# Antibody Fv designs against a DUF6979 family protein from Bacillales

Target sequence: MNIYGQVTLMAVQLIETKQVSTPLDARNLAAKNIIISKSSQKKSCPKNAFLGLCEAGLVYGIPRGIYSEKNNAQKKNKEYVIKAVELLRLNLELADDKNALWAAVMNGKDMSHNSQMDVVLALWRKGRILTTV

Starting VH and VL, each numbered sequentially: VH: EVQLQESGPSLVKPSQTLSLTCSVTGDSITSKYWSWIRKFPGNKLEYMGYIDKDGGTSYHPSLKSRISITRDTSKNQYYLQLNSVTTEDTATYYCARNALSYWGQGTSVTVSS VL: DIVLTQSPATLSVTPGDSVSLSCRASQSVLAFLHWYQQKSHESPRLLIKYLTLRLSGIPSRFSGSGSGTDFTLSINSVETEDFGMYFCQQTIGKVRTFGGGTKLEIK

Backbone model:
């Protein structure tokens, strides 16, 4: 599991055990405990991926809401992770191939992956992503 | 390295059941999805169906009444059964692992009197 | 049923030419579109999965593009080893289908 996947799982646990009140604070605390480099702790793509999943109400135990400042980068990463969850529900085989999942999310666009799917897959594999209604 | 090998009869009479085996090495059949595909004379491919990680199956609608895909996890093999064959079932049959990056060599089956 | 229509049925080219093979779906398949090559007396070989993801060992002259219902396999500077059949396949759901194929042959 990638280091940003580990941060994501710890953040969810911190919220579940009521040690932190918001997804942003939980993610920041988890990153501080797991990641040595301060710049890597603050890496925006995996952070926005986690917060975007939370804002969409897709993470078990975390209500839909507004958890981060709105900006173009946050909006884009939220769209990517919502799409990833939709694709995973359509084809479970994607859970076994991070690069295929990212390629499917990009849908023909040529953009470098930046740990967003590590966040999604960490939660998906642990059953932390809500099922389709 | 993942390897797949088809085995079974090359000649089957009309109205009989076609039974093929796919032997898998280098991977566990409970870890992926496993497929049967056939190629007709004239170079047409038909995806016949698959068996998933949990033993669940999905079949092409035109075959649903006659096809069965099963497995034996202790032998690391999965199987195709196609009932009531006709000459239109003459084809080369392939087993493959989804997303179809690994294929067997194919086995030619002729349905003829 | 999702029908994949490939065109042209046959494409005759000289080595060194660049070509595009078309696959059109009867309804959206999102990114669940894959390309295969099959040479005479060989098993099909997966070239590109999920629109654009080229498999390891596939030459960079092969690329995939498109979205939704209209898809293209491009071969930049065809080599003699590239002649054969090309198939698209959709996997958006449990019922998976192949296109009818395009034969790439020497002119």
């Amino acid at each position: 599991m990638n280091i940003y996947g580990q941060v994501t799982l710890m953040a969810v646990q911190l919220i579940e055990t009521k040690q932190v009140s918001t997804p942003l604070d939980a993610r920041n605390l988890a990153a501080k405990n797991i990641i040595i480099s301060k710049s890597s702790q603050k890496k925006s793509c995996p952070k926005n991926a986690f917060l975007g999943l939370c804002e969409a109400g897709l993470v078990y135990g975390i209500p839909r809401g507004i958890y981060s400042e709105k900006n173009n980068a946050q909006k884009k990463n939220k769209e990517y992770v919502i799409k990833a969850v939709e694709l995973l529900r359509l084809n479970l085989e994607l859970a076994d191939d991070k690069n295929a999942l990212w390629a499917a999310v990009m849908n023909g666009k040529d953009m470098s992956h930046n740990s967003q799917m590590d966040v999604v897959l960490a939660l998906w594999r642990k059953g932390r992503i809500l099922t389709t209604v | 390295e993942v390897q797949l090998q088809e085995s079974g009869p090359s000649l089957v009479k009309p109205s009989q059941t076609l039974s093929l085996t796919c032997s898998v090495t280098g991977d566990s059949i409970t870890s992926k999805y496993w497929s049967w595909i056939r190629k007709f004379p004239g170079n047409k491919l038909e995806y016949m169906g698959y068996i998933d990680k949990d033993g669940g199956t999905s079949y092409h609608p035109s075959l649903k009444s006659r096809i069965s895909i099963t497995r034996d996890t202790s032998k690391n093999q999965y199987y195709l059964q196609l009932n009531s064959v006709t000459t239109e079932d003459t084809a080369t049959y392939y087993c493959a692992r989804n997303a179809l990056s690994y294929w067997g060599q194919g086995t030619s089956v002729t349905v003829s009197s | 049923d999702i029908v994949l229509t490939q065109s042209p049925a046959t494409l005759s080219v000289t080595p060194g030419d660049s070509v595009s093979l078309s696959c059109r779906a009867s309804q959206s398949v999102l990114a669940f579109l894959h390309w295969y090559q099959q040479k005479s007396h060989e098993s099909p070989r997966l070239l590109i999965k999920y629109l654009t993801l080229r498999l390891s060992g596939i030459p960079s002259r092969f690329s995939g593009s498109g979205s939704g219902t209209d898809f293209t396999l491009s071969i930049n500077s065809v080599e003699t080893e590239d002649f054969g059949m090309y198939f698209c396949q959709q996997t958006i759901g449990k019922v998976r289908t192949f296109g009818g194929g395009t034969k790439l042959e020497i002119k």

All structures and binding outcomes here are computed predictions, not measurements.

1. In VL, glutamine goes in place of Phe32, tryptophan in place of Tyr50 and tryptophan in place of Ile92. Phe32 lies against target Leu87, Leu90, Asn91 and Leu94, Tyr50 against Leu94 and Ala100, and Ile92 grazes Leu90. Is the variant expected to keep, gain or lose binding? It is likely to lose a great deal, and no reliable complex emerges. A polar amide and bulkier rings may fit this leucine-rich surface poorly.

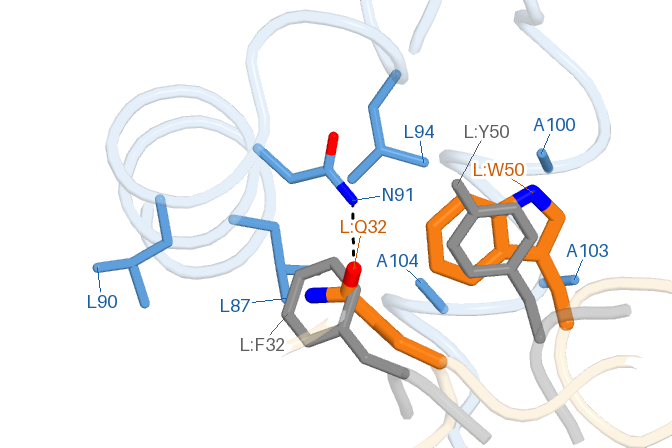
VL Tyr50 to tryptophan and Phe32 to glutamine near target Leu87, Leu90, Leu94 and Ala100, with old side chains gray, new ones orange and target residues blue. The close-ups each come from a single predicted structure, whose polar contacts are dashed; a bond that most other predictions lack is treated as absent in the text.

2. This round puts arginine in place of VH Ser31, lysine in place of VH Asn98 and asparagine in place of VL Lys49. Ser31 brushes target Asp96, Asn98 hydrogen-bonds to Glu93, and Lys49 forms a salt bridge with Asp97. Does predicted binding match, exceed or fall short of the starting design's? It falls far short, with no dependable pose. Adding positive charge near acidic residues apparently cannot offset disturbing established polar pairs.

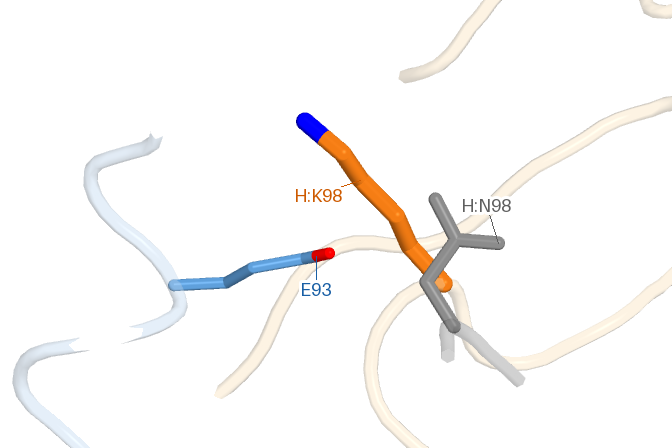
VH Asn98 to lysine, with target Glu93.

3. VH takes glutamate in place of Tyr33 and leucine in place of Asn98, both of which contact target Glu93. VL takes glycine in place of Ala31, which touches target Ala104, and methionine in place of Leu51, which touches Asn107. Would these be worth keeping? No, predicted binding declines sharply and the pose becomes uncertain. Glu93 would face a like charge and lose a hydrogen-bond partner, a plausible but untested cause.

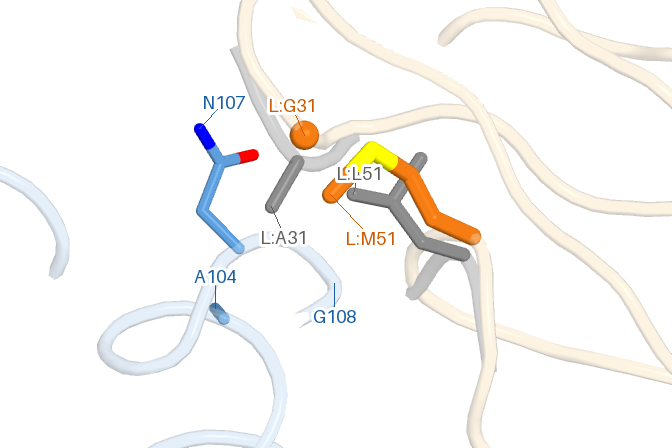
VL Leu51 to methionine and Ala31 to glycine, overlaid on the earlier design's pose, with target Ala104, Asn107 and Gly108.

4. The only replacement is leucine in place of VL Phe32, the CDR-L1 ring against target Leu87, Leu90, Asn91 and Leu94. Is this variant predicted to bind more strongly? Yes, and it becomes the best design so far. Leu32 keeps Leu87 and Asn91, while VL Leu30 reaches Leu87 and VL Gly93 forms a backbone-to-backbone hydrogen bond with Leu90. A smaller side chain that is still hydrophobic may let the neighboring loops settle closer.

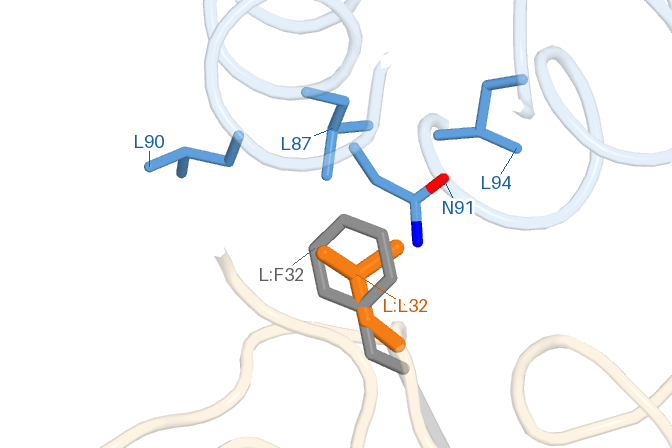
VL Phe32 to leucine, with target Leu87, Leu90, Asn91 and Leu94.

5. VH receives tryptophan in place of Tyr33, which rests on target Glu93, and serine in place of Lys53, the salt-bridge partner of Asp96. VL receives aspartate in place of Tyr50, which covers target Leu94 and Ala100, and valine in place of Ile92, which touches Leu90. Should we expect binding to hold, rise or drop? It is predicted to drop steeply, leaving no trustworthy pose. Removing a salt bridge and putting charge on a hydrophobic patch are both likely costs.

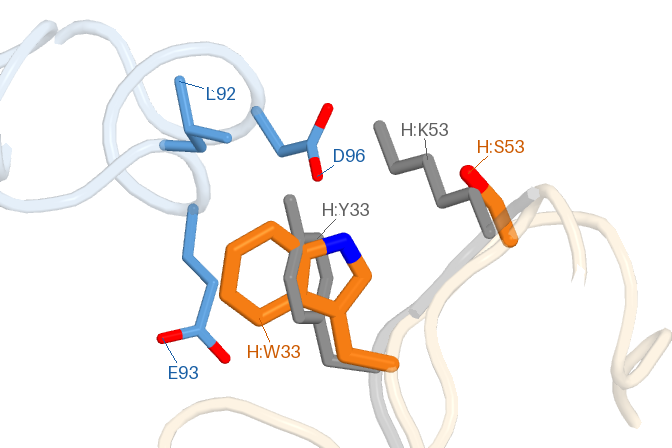
VH Tyr33 to tryptophan and Lys53 to serine, overlaid on the earlier design's pose, with target Leu92, Glu93 and Asp96.

6. Alanine goes in place of VL Leu51, which sits in CDR-L2 against the target's loop residue Asn107. How does predicted binding compare with that of the best design so far? It falls far short, and the model finds no convincing complex. This design may depend on the leucine's packing, though so small a contact hardly explains so large a loss.

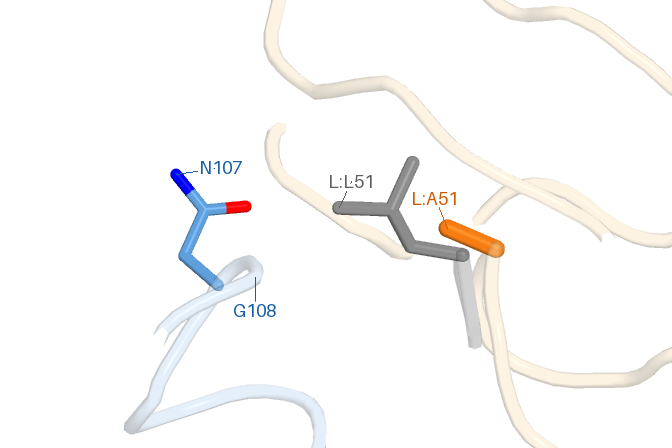
VL Leu51 to alanine, with target Asn107 and Gly108.

7. VL gets histidine in place of Leu32, tyrosine in place of Lys49 and glutamate in place of Gly93. Leu32 touches target Leu87 and Asn91, framework Lys49 pairs with Asp97, and Gly93 bonds to the backbone of Leu90. Would adopting these help? No, computed binding is much poorer and no pose is credible. Tyrosine cannot form the salt bridge, histidine is more polar than leucine, and glutamate may crowd a close backbone approach. Any of these could be responsible.

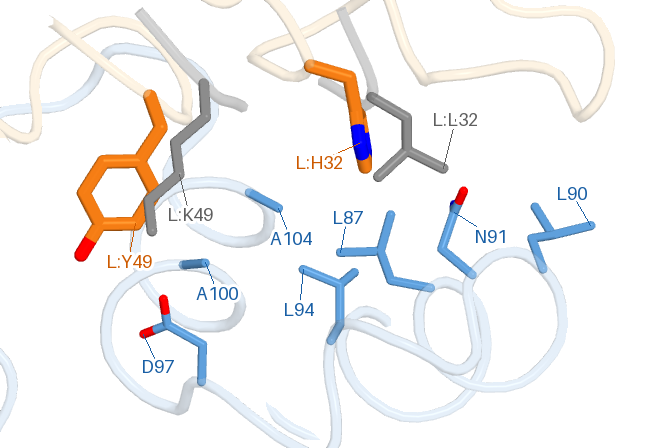
VL Leu32 to histidine and Lys49 to tyrosine, with target Leu87, Leu90, Asn91 and Asp97.

8. Valine goes in place of VL Thr91 in CDR-L3, which hydrogen-bonds to target Asn91 through both backbone and side chain. Is the result a stronger binder in the model? Yes, and the valine is carried forward. The backbone bond survives, VL Tyr50 now hydrogen-bonds to target Asn91, and VL Leu30 reaches Glu86. Valine has threonine's branched shape without its hydroxyl, which seems dispensable when Tyr50 can serve the asparagine.

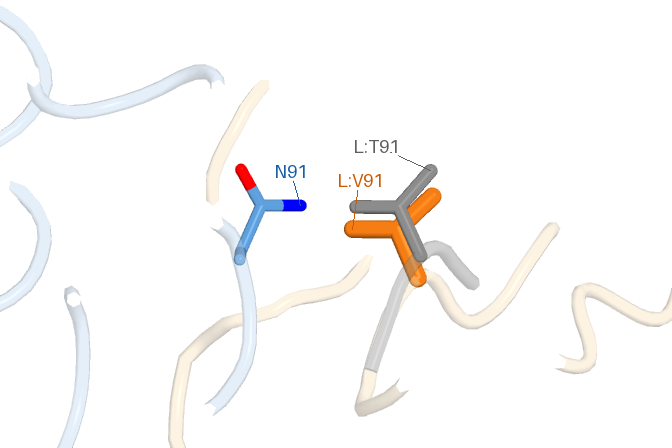
VL Thr91 to valine, with target Asn91.

9. Aspartate goes in place of VH Tyr33, beside target Glu93. VL takes tyrosine in place of Leu30, glycine in place of Leu32 and threonine in place of Tyr50. The leucines together cover target Glu86, Leu87, Leu90 and Asn91, while Tyr50 bonds to Asn91 and covers Leu94 and Ala100. Is binding likely to be kept, gained or lost? A heavy loss is predicted, without a settled pose. Glycine and threonine probably strip away central packing, and aspartate may repel Glu93.

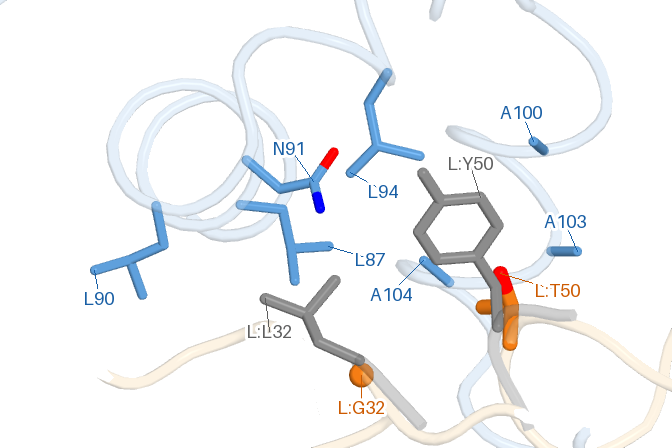
VL Tyr50 to threonine and Leu32 to glycine, overlaid on the earlier design's pose, with target Leu87, Leu90, Asn91, Leu94 and Ala100.

10. This round has valine in place of VH Ile29, glutamate in place of VL Leu30 and arginine in place of VL Ile92. Ile29 makes no lasting target contact, Leu30 lies against target Glu86 and Leu87, and Ile92 against Leu90. Does the variant equal, exceed or trail the best design so far in predicted binding? It exceeds it, and all three replacements stay. Glu30 forms a salt bridge with target Lys83 while still touching Leu87, Arg92 lies against Leu90, and Val29 stays clear. Long charged side chains can pack through their carbon stems while their tips remain exposed, but this round cannot divide the credit.

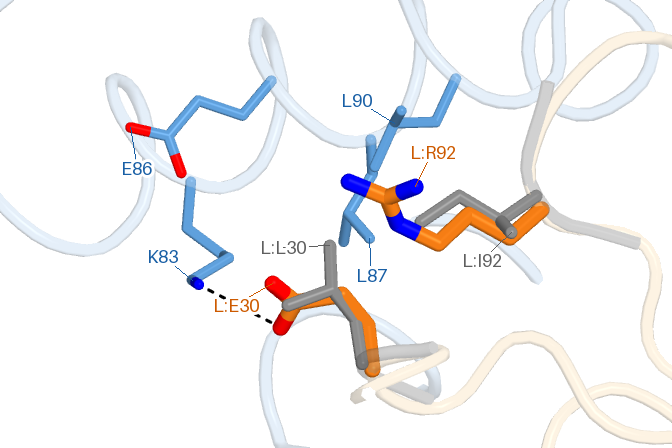
VL Leu30 to glutamate and Ile92 to arginine, with target Lys83, Glu86, Leu87 and Leu90.

11. Proline goes in place of VL Ala31, which touches target Ala104 and Asn107. Would it be worth keeping? No, predicted binding declines. Pro31 meets Leu87 and Ala104, but VL Glu30 abandons Lys83 and Leu87 to hydrogen-bond with Asn107, and VL Leu51 loses Asn107. In this setting, the rigid ring may redirect CDR-L1 at the expense of the salt bridge.

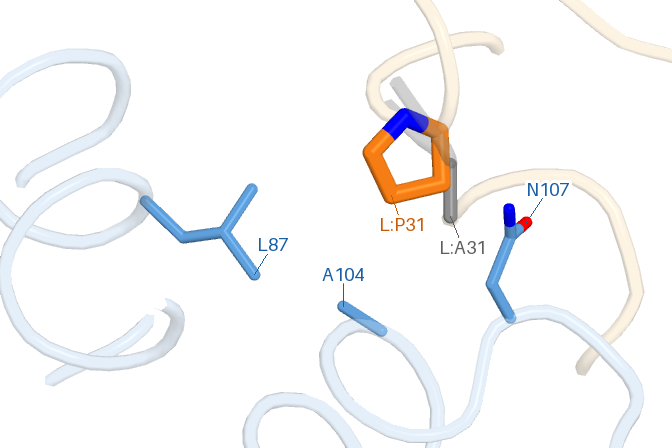
VL Ala31 to proline, with target Leu87, Ala104 and Asn107.

12. VH has arginine in place of Lys32 and proline in place of Ser101, neither of which steadily touches the target. VL has alanine in place of Leu51, which rests on target Asn107. Is this a stronger predicted binder? No, it binds about as well in the model and is set aside. Arg32 only skims target Asp96, Pro101 stays clear, and Ala51 grazes Asn107. VL Thr52 now meets Asn107 and Gly108, and the VL Gly66 backbone bonds to Asn107. These gains may balance the loss of Glu30's packing on Leu87 and Tyr50's bond to Asn91.

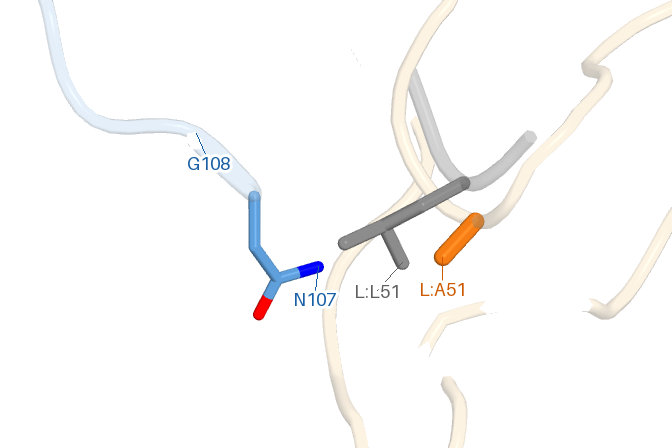
VL Leu51 to alanine, with target Asn107 and Gly108.

13. Now alanine in place of VL Leu51, the residue against target Asn107, is the sole replacement. Is binding expected to hold, improve or weaken? It is likely to hold about level, and the best design so far is unchanged. VL Thr52 and Gly66 again engage the target loop, while VL Ala31 loses Ala104 and Tyr50 loses its bond to Asn91. The smaller residue seems to trade one set of contacts for another. The contrast with round 6 suggests that the replacements adopted since then make this tolerable.

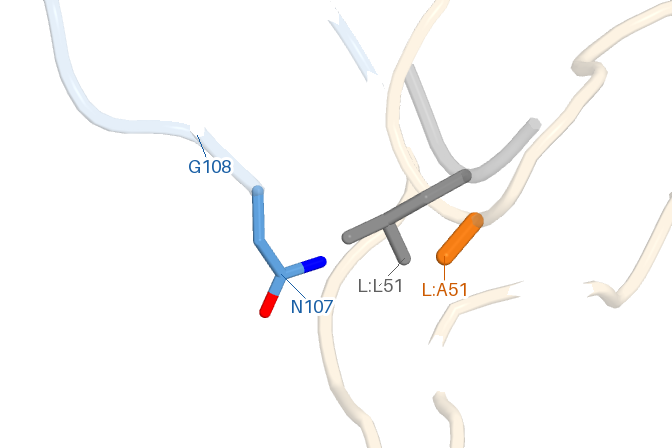
VL Leu51 to alanine as a single replacement, with target Asn107 and Gly108.

14. Isoleucine returns in place of VL Arg92, which lies against target Leu90. Does predicted binding match, surpass or fall short of the best design so far? It falls short, so arginine stays. Isoleucine still touches Leu90, but VL Leu32 loses that contact and VL Tyr50 loses its bond to Asn91. This isolates a benefit from Arg92, perhaps in positioning its neighbors, since it shows no salt bridge to the target.

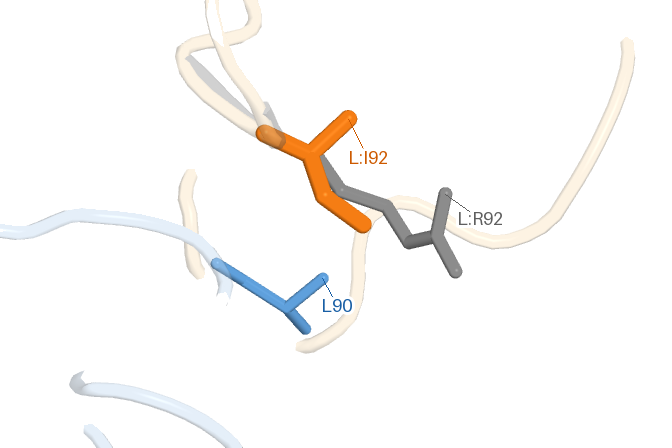
VL Arg92 to isoleucine, with target Leu90.

15. Arginine goes in place of VH Asn98, while VL takes serine in place of Lys49, tryptophan in place of Tyr50 and lysine in place of Arg96. Asn98 hydrogen-bonds to target Glu93, Lys49 and Arg96 form salt bridges with Asp97 and Glu93 respectively, and Tyr50 contacts Asn91, Leu94 and Ala100. Is this set worth adopting? No, predicted binding falls drastically and the complex cannot be placed reliably. Serine gives up a salt bridge, and the other replacements may upset a close fit even where charge or aromatic character is conserved.

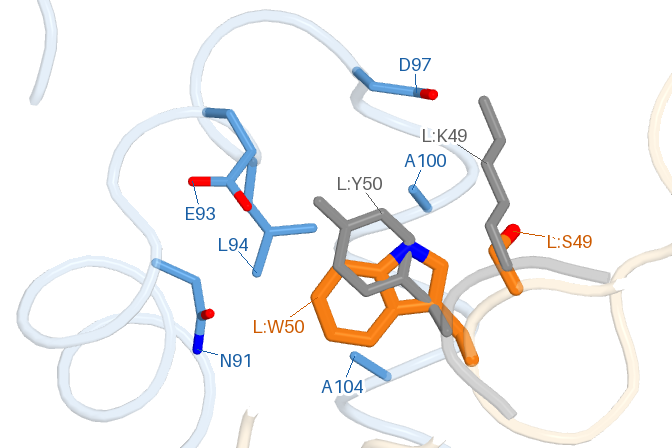
VL Tyr50 to tryptophan and Lys49 to serine, with target Asn91, Leu94, Asp97 and Ala100.

16. VH takes asparagine in place of Ala99 and serine in place of Leu100, CDR-H3 residues without steady target contacts. VL takes proline in place of Ala31, which touches target Ala104 and Asn107, and alanine in place of Leu51, which touches Asn107. Is the variant predicted to be stronger? Yes, and all four are kept. Asn99 hydrogen-bonds to target Glu93, while Ser100 stays clear. Pro31 meets Leu87 and Ala104, and Ala51 grazes Asn107 as VL Thr52 settles against Asn107 and Gly108. VL Glu30 keeps its bridge to Lys83, though it nears the like-charged Glu86, and Tyr50 loses its bond to Asn91. Neither VL replacement helps alone, so the gain may come from the VH changes or from the combination.

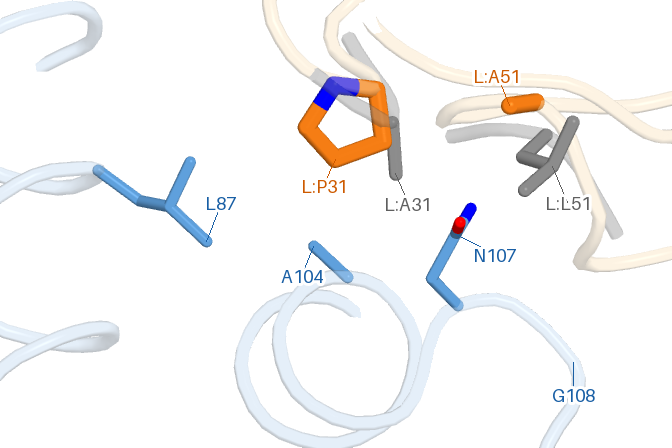
VL Ala31 to proline and Leu51 to alanine, with target Leu87, Ala104, Asn107 and Gly108.

The round 16 design is the best overall, with a confidently modelled interface and far better predicted binding than the start. Its sequences are: VH: EVQLQESGPSLVKPSQTLSLTCSVTGDSVTSKYWSWIRKFPGNKLEYMGYIDKDGGTSYHPSLKSRISITRDTSKNQYYLQLNSVTTEDTATYYCARNNSSYWGQGTSVTVSS VL: DIVLTQSPATLSVTPGDSVSLSCRASQSVEPLLHWYQQKSHESPRLLIKYATLRLSGIPSRFSGSGSGTDFTLSINSVETEDFGMYFCQQVRGKVRTFGGGTKLEIK

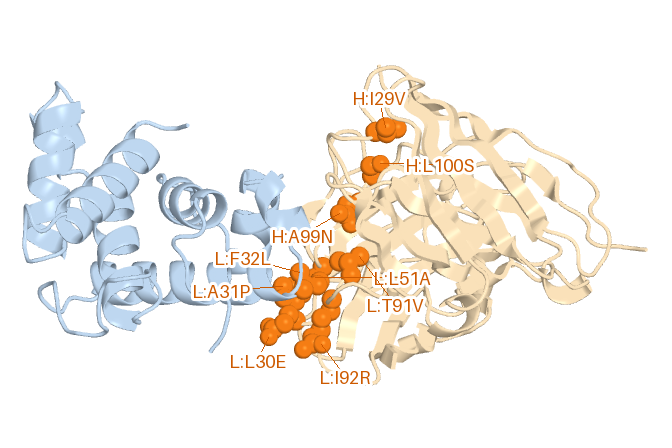
The final complex, with the target pale blue, the binder pale orange and side chains that differ from the start as orange spheres.

The predictions favor hydrophobic cover for the target's helical Leu87, Leu90, Leu94, Ala100, Ala103 and Ala104. VL supplies it through leucine rather than phenylalanine at 32, tyrosine at 50, leucine at 53 and arginine at 92, which outperforms isoleucine. Valine suits VL 91, whose backbone bonds to target Asn91, and VL Gly93 sits backbone to backbone with Leu90.

Around that patch, the favored designs match the target's charges. VH Lys53 pairs with Asp96, VL Lys49 with Asp97 and VL Glu30 with Lys83. Target Glu93 takes a salt bridge from VL Arg96, hydrogen bonds from VH Asn98 and Asn99, and packing from VH Tyr33. The loop at target Asn107 and Gly108 accepts either VL Leu51 or, in later designs, Ala51 with help from Thr52 and Gly66.

The predictions argue against acids beside target Glu93, removing the lysines that face Asp96 and Asp97, polar residues or glycine at VL 32, and replacing VL Tyr50 or VH Asn98, although each of these is tested only alongside other changes. Proline at VL 31 and alanine at VL 51 should not be assumed to transfer between designs, since their predicted outcomes vary with the surrounding sequence.